An exposed leucine on a helix of the target, a universal stress protein family protein from Micrococcaceae, is the landmark of this site: arginine, valine and leucine side chains from a 79-residue minibinder all gather around it. Next to it run largely hydrophobic target strands with backbone edges open for pairing. Every structure and effect described here is predicted, and none comes from a binding measurement.

Target sequence: MTVLVAYAPAPEGREALTQGIAEAVLRKADLLVVHVGRGHHGLEAKDLKDIEDRLQAAGQALHLESSVLADPGDAVIQIAQDRNVDMIVIGLRHRSMVGKLILGSTVQRILLDATCPVLAVRADRLN

Starting binder sequence: SAKAVLRKFRANIRPLPRSYGGISVFELDGKGLTRKQVLEIIVALIVVEPGVVLIKATDKSEDDDDEGEFTFEFSEDDD

Folding the sequences together gives this model.
């Protein structure tokens, strides 16, 4: 059983990662992290080690894949199908104070085209 | 408003009897809807529910030429 997190180094990406770890532990599933951010490096080695340790304490594994496809949404969809992922976790960008949700093209692609359940997590209102 | 959207598309939304650790789970039938309408429903569900798990969203529409960012503005009305 595998939970996929589509991660970007932004508040909504961090919230999705936090929730994805919780879901993996709850469901006794491994965590697969797919980096979908543009122009920035993925998670730092120390953060990956911390995540791996938390999952390992629950008897679960951390897996990483980097997307090399031009469209990160397509990459996530393809990886989820290839790995028979049971759930995709994504973060939604929330503009503070006015209750707006912003759906980027990657998020839209995943929501529209995923063939497994998608957990959409709001980065909450503190920015 | 989010509740108005959900009322309008009630026939396309099926709440599932099983939750995922307290997360609301919905099946969304996108048949006959544009991709923009499907997204509108999903955002409305997310606004009214903390964390939305979608099992199936099917889009048969041809209206897909606007793939930029969508910004959805919701008042925090009720519930």
């Amino acid at each position: 059983m595998t939970v996929l997190v589509a991660y970007a180094p932004a508040p909504e990406g961090r919230e999705a990662l936090t929730q994805g770890i919780a879901e993996a532990v709850l469901r006794k599933a491994d965590l697969l992290v797919v980096h979908v951010g543009r122009g920035h490096h993925g998670l730092e080695a120390k953060d990956l080690k911390d995540i791996e340790d938390r999952l390992q304490a629950a008897g679960q594994a951390l897996h990483l894949e980097s997307s090399v496809l031009a469209d990160p949404g397509d990459a996530v969809i393809q990886i989820a199908q290839d790995r028979n992922v049971d759930m995709i976790v994504i973060g939604l960008r929330h503009r503070s104070m006015v209750g707006k949700l912003i759906l980027g093209s990657t998020v839209q692609r995943i929501l529209l085209d995923a063939t497994c359940p998608v957990l959409a997590v709001r980065a909450d209102r503190l920015n | 408003s989010a509740k108005a959207v959900l009322r309008k598309f009630r026939a396309n939304i099926r709440p599932l009897p099983r939750s995922y650790g307290g997360i609301s789970v919905f099946e969304l039938d996108g048949k006959g809807l544009t991709r923009k309408q499907v997204l509108e429903i999903i955002v409305a569900l997310i606004v009214v529910e903390p964390g939305v798990v979608l099992i199936k969203a099917t889009d048969k529409s041809e209206d897909d030429d606007d793939e930029g960012e969508f910004t959805f503005e919701f008042s925090e009305d009720d519930d």

Target residues are always labelled as such, and all others are the binder's. The binder's second helix lays R35, V38, L39 and I42 against target L111 and L112 (the landmark leucine), then continues through V43 and I46 toward the target strands. Its third strand and the loop before it pair with the backbone of target V118 and A120, while F70, F72 and F74 pair with target L103, L101 and G99. Each step is made on, and compared with, the best design so far, called the parent sequence.

The first step, V53Y, leaves predicted binding essentially unchanged. On the third strand, valine touches target M87 and L119. Tyrosine keeps both, reaches target P117 and hydrogen bonds to target R27, but the added contacts bring no clear advantage, so V53 stays.

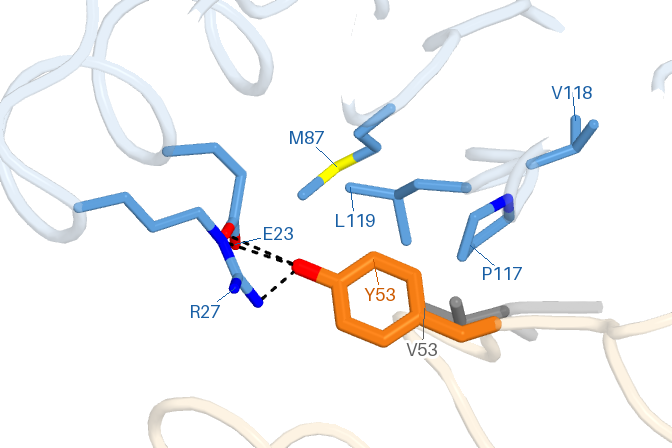
V53Y near target R27, M87, P117 and L119, with the old side chain gray, the new one orange and target residues blue. Only one of the repeated predictions is pictured each time, with dashes for its possible hydrogen bonds; the description keeps to bonds found in a majority of the models.

V43A scores above the parent sequence. This helix valine rests against target L101 and L103, whereas alanine only grazes target L101. Meanwhile I46 gains contact with target L101 and a backbone hydrogen bond to target R122, so the smaller side chain may let the helix settle more closely. A43 is carried forward.

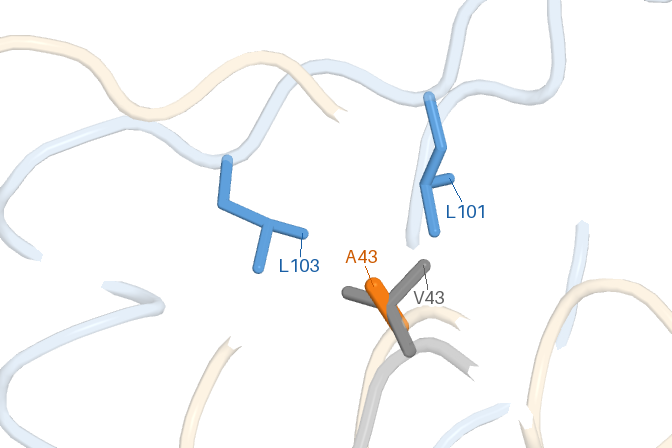
V43A beside target L101 and L103.

With E49Q and L54F together, predicted binding is weaker. Loop residue 49 keeps its backbone hydrogen bond to target R122. On the third strand, F54 retains the pairing with target V118 and adds packing against target L111 and V118, but V53 loses target M87. The ring may displace the strand, though neither edit is tested alone. Both are dropped.

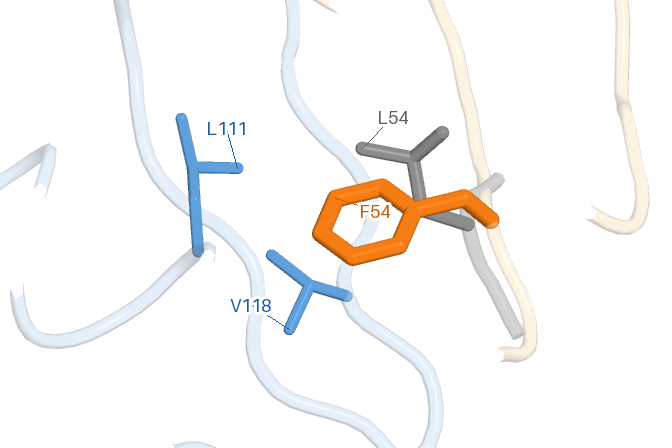
L54F beside target L111 and V118.

The pair L39F and E67S scores far below the parent sequence. L39 fits against target Q108, L111 and L112. Phenylalanine also reaches target L103, but R35 loses its salt bridge to target D113, V38 leaves target L112, and Y20 leaves target L26. Loop residue 67 only brushes target S105 either way, so crowding under the helix seems the likelier cause.

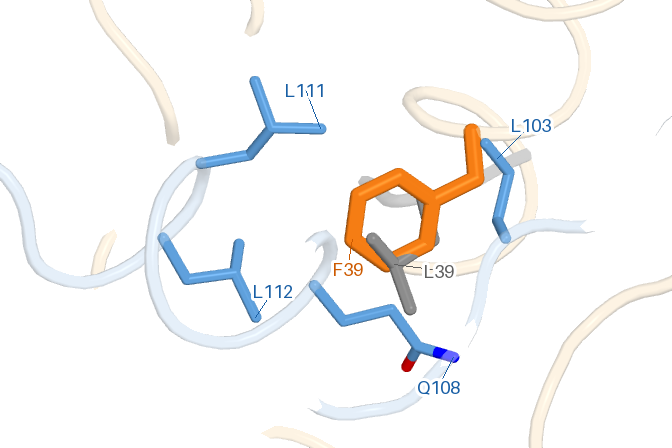
L39F among target L103, Q108, L111 and L112.

E73W, on the fourth strand, is computed to be unfavorable. Both side chains lie against target K100, but tryptophan gives up a negative charge beside that lysine. More distant contacts also disappear, from I23, V53 and I55 to target L119, M87 and P117 respectively. Either effect could contribute, and E73 stays.

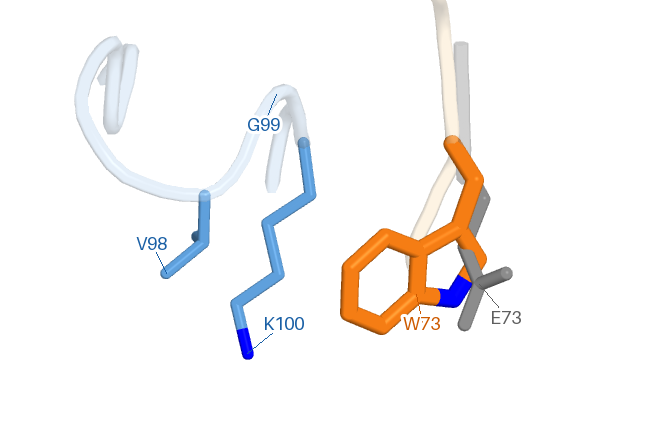
E73W near target V98, G99 and K100.

Combining G30M with V38E improves predicted binding. Loop residue 30 has no lasting contact with the target in either form, and E38 leans on target L112 as valine does. The contacts do not explain the gain. Both edits join the parent sequence.

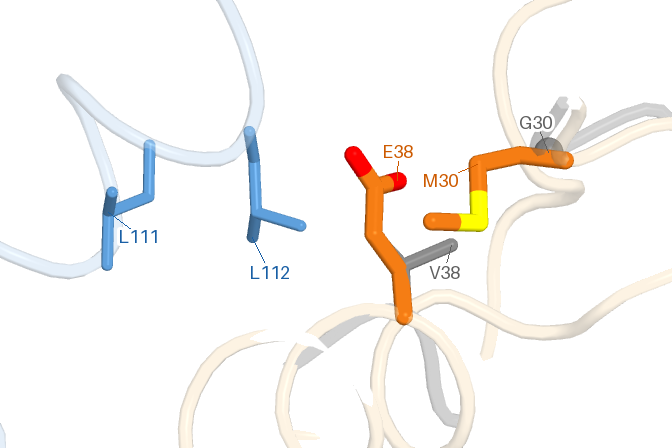
V38E and G30M, shown with target L111 and L112.

V48R with T71E scores about level with the parent sequence. Helix residue 48 stays clear of the target, while E71 turns simple packing against target K100 into a salt bridge. Exposed charge pairs often gain little over their interactions with water, which may apply here. Neither edit is kept.

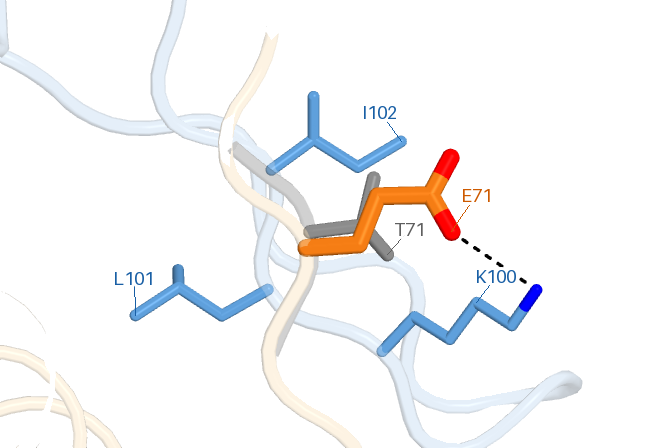
T71E beside target K100, L101 and I102.

The variant carrying L54W and D79Y is predicted to bind more weakly. Residue 54 loses its backbone pairing with target V118, and the tryptophan lies against target R27, M87 and P117. K56 also loses hydrogen bonds to the backbone of target L111 and L112. The terminal Y79 merely skims target H94 and R95, so a disturbed third strand is the more plausible explanation.

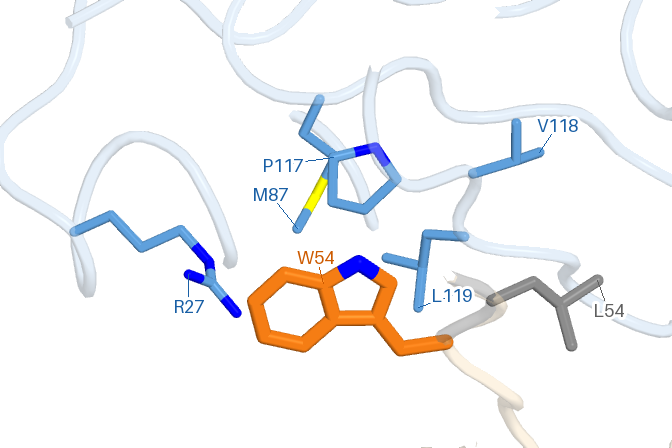
L54W near target R27, M87, P117 and V118, with the old binder laid onto the new pose.

Predicted binding is about the same after I55L and F70L. Residue 55 still touches target P117. L70 keeps its backbone bond to target L103 and its contact with target Q108, while F72 takes over the packing against target L103, perhaps compensating for the missing ring. The parent sequence stands.

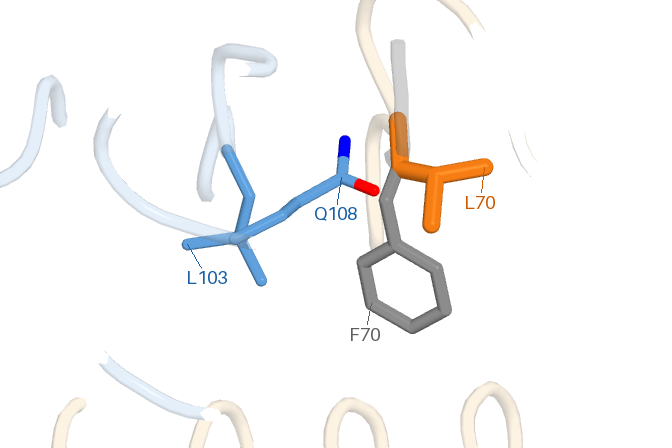
F70L beside target L103 and Q108.

S61A is computed to be roughly neutral. The loop serine makes only glancing contact with target L112 and alanine makes none that persists, so little seems to be at stake. S61 is retained.

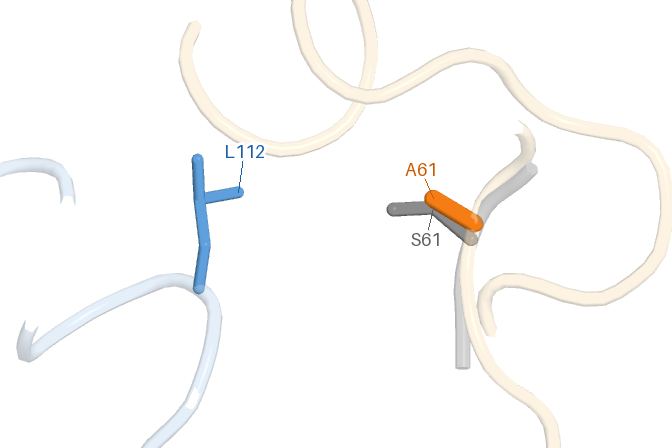
S61A near target L112.

E69D makes no clear difference to predicted binding. Both acidic side chains touch target I102 from this loop, and aspartate also forms a salt bridge with target R93. That bridge brings no evident benefit, and the edit is left out.

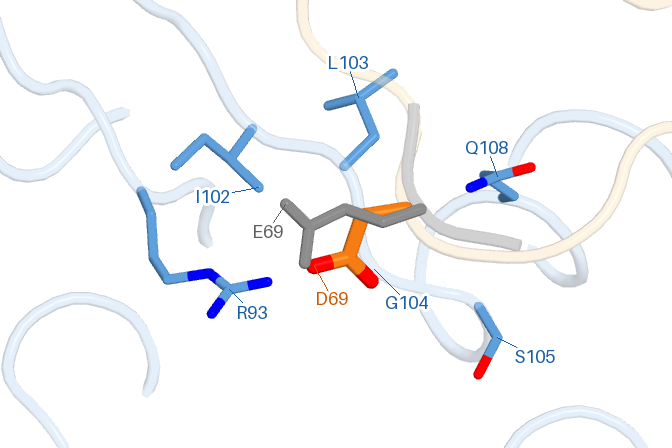
E69D with target R93, I102 and neighboring residues.

When L54W is paired with T71F, predicted binding is much weaker. Tryptophan now packs against target L111, V118 and A120, but again forfeits the backbone bond to target V118, and V53 and I55 lose target M87 and P117. Residue 71 moves its contact from target K100 to target I102. Lost strand pairing is common to both L54W variants, although T71F may add to the cost.

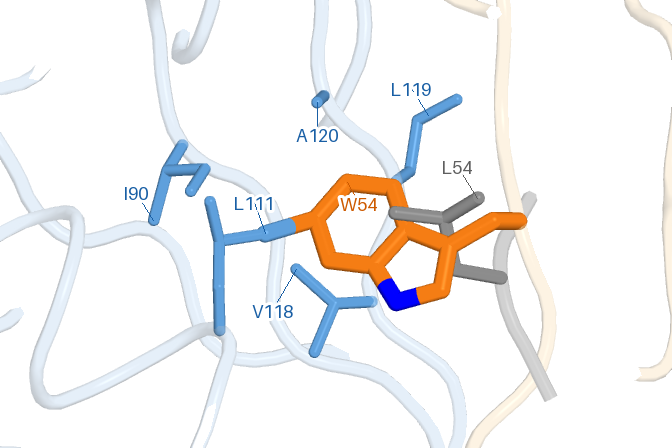
L54W among target I90, L111, V118, L119 and A120.

I46Y plus L54Y is computed to be strongly unfavorable. Y46 keeps the packing on target L92, L101, A120 and R122, and trades a backbone hydrogen bond to target R122 for a bond to the backbone of target V121. Y54 stays paired with target V118 and adds a hydrogen bond to the backbone of target L111. These contacts do not account for the drop, though two large rings may strain a surface that suits aliphatic side chains.

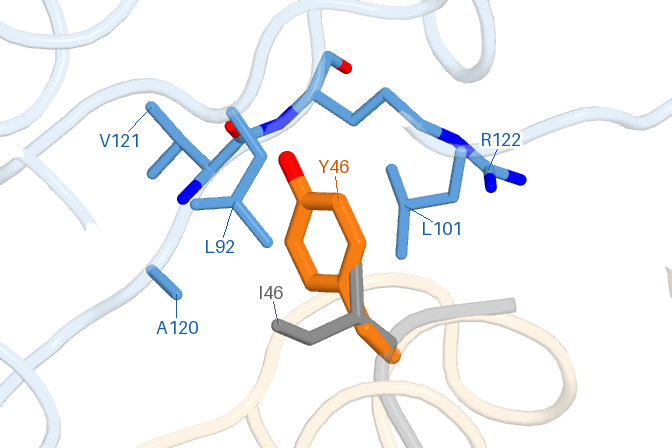
I46Y among target L92, L101, A120, V121 and R122.

T71V and F74Y together leave predicted binding about where it is. Valine rests on target K100 like the similarly shaped threonine. Y74 keeps the backbone bond to target G99 and gains a hydrogen bond to target H94, but no longer touches target L101, possibly an even trade. Neither is adopted.

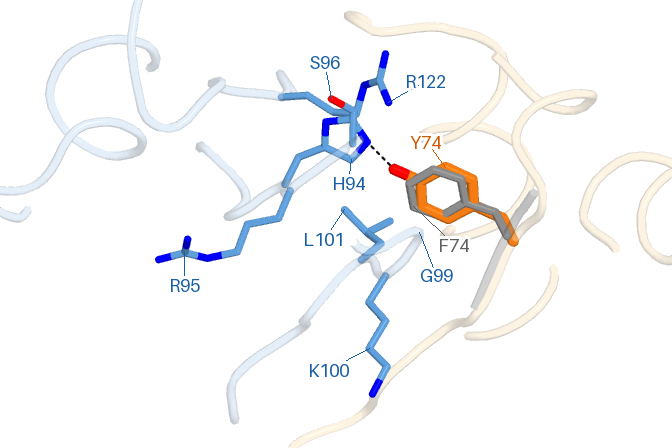
F74Y near target H94, G99, K100 and L101.

R35N with L39W greatly reduces predicted binding. The short asparagine loses the arginine's contact with target L112, while tryptophan occupies the leucine's site and extends to target L103. The binder shifts on the target, breaking the backbone hydrogen bonds from G68 to target Q108 and from F70 to target L103. As with L39F, excess bulk at 39 is a reasonable suspect, but its effect is not isolated.

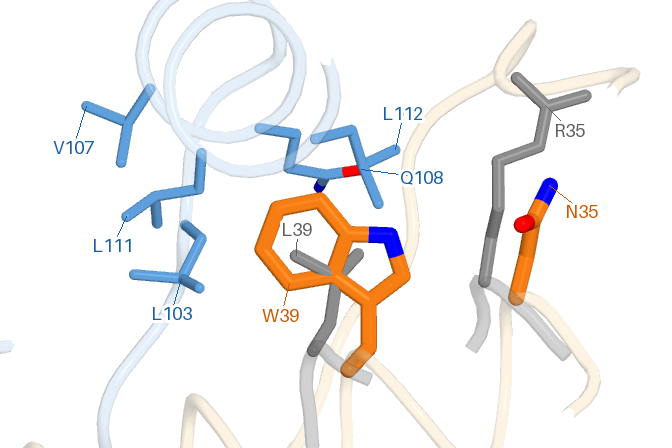
L39W and R35N with target L103, V107, Q108, L111 and L112.

With V52P and D79Q, the binder is predicted to bind more tightly. Proline has no amide hydrogen to donate, and in place of the valine's backbone bond to target A120 it packs against target L119 and V121. V53 takes over that bond while leaving target M87 and L119, which suggests that the strand slips by one residue. E49 and P50 gain backbone hydrogen bonds to target R122, replacing one from V47. Q79 makes no stable contact, so the proline looks more influential, but the gain belongs to the pair and both are kept.

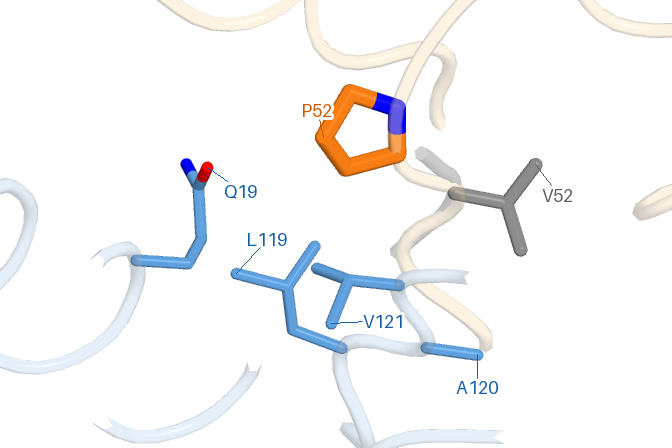
V52P near target Q19, L119, A120 and V121.

E38V, which restores the starting residue, scores about the same as the parent sequence. Either side chain lies against target L112, although K60 loses a hydrogen bond to the backbone of target L111. The charge at 38 therefore seems unimportant in this background, and E38 remains.

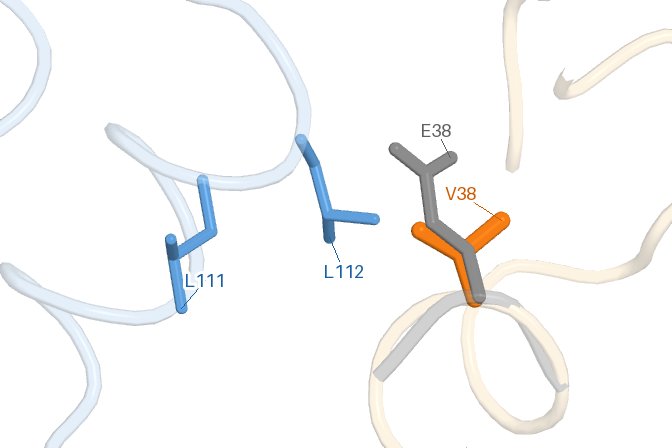
E38V beside target L111 and L112.

S61A, repeated on the current parent sequence, again leaves predicted binding practically unchanged. It removes only the serine's faint touch on target L112, as expected of a peripheral position, and is not carried forward.

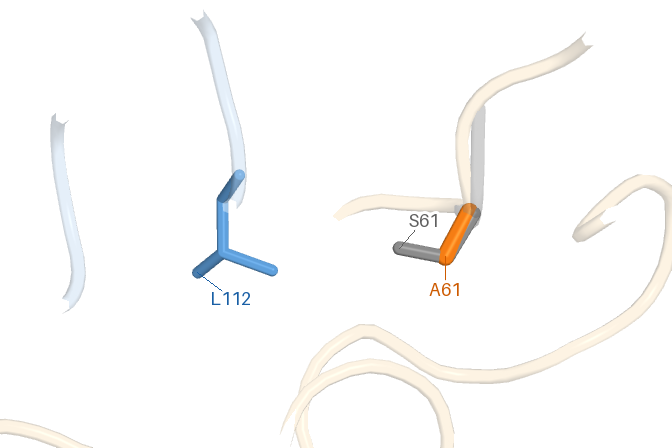
S61A shown with target L112.

The best design overall carries G30M, V38E, V43A, V52P and D79Q. It scores far above the start, and its interface is predicted with confidence.

Its sequence is: SAKAVLRKFRANIRPLPRSYGGISVFELDMKGLTRKQELEIIAALIVVEPGPVLIKATDKSEDDDDEGEFTFEFSEDDQ

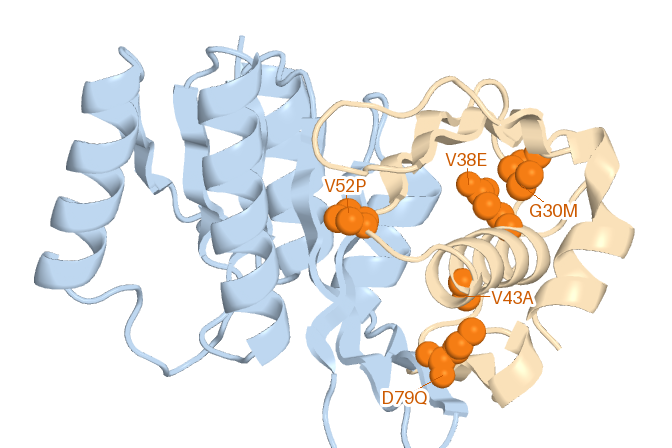
The whole final complex, with the target pale blue, the binder pale orange and side chains that differ from the start as orange spheres.

Against this target, the predictions favor a closely fitting helix with backbone pairing on two target strands. On the helix, that means aliphatic L39 and I42 at the patch around target L111, a small alanine at 43, and I46 against target L92, L101 and A120. R35 covers target L112 and pairs with target D113, while 38 accepts valine or glutamate. Along the third strand, the favored arrangement has P52 on target L119 and V121, the backbones of V53 and I55 bonded to target A120 and V118, and L54 packed between them. F70, F72 and F74 supply the other pairing, which tolerates leucine at 70 and tyrosine at 74.

The predictions disfavor added aromatic bulk at 39, 46, 54 and 73: every such variant scores lower, though only E73W is tested alone. Extra salt bridges and side-chain hydrogen bonds at the rim make little computed difference. What they favor is preserving the backbone pairing and using side chains small enough to let the helix and strands sit against the target together.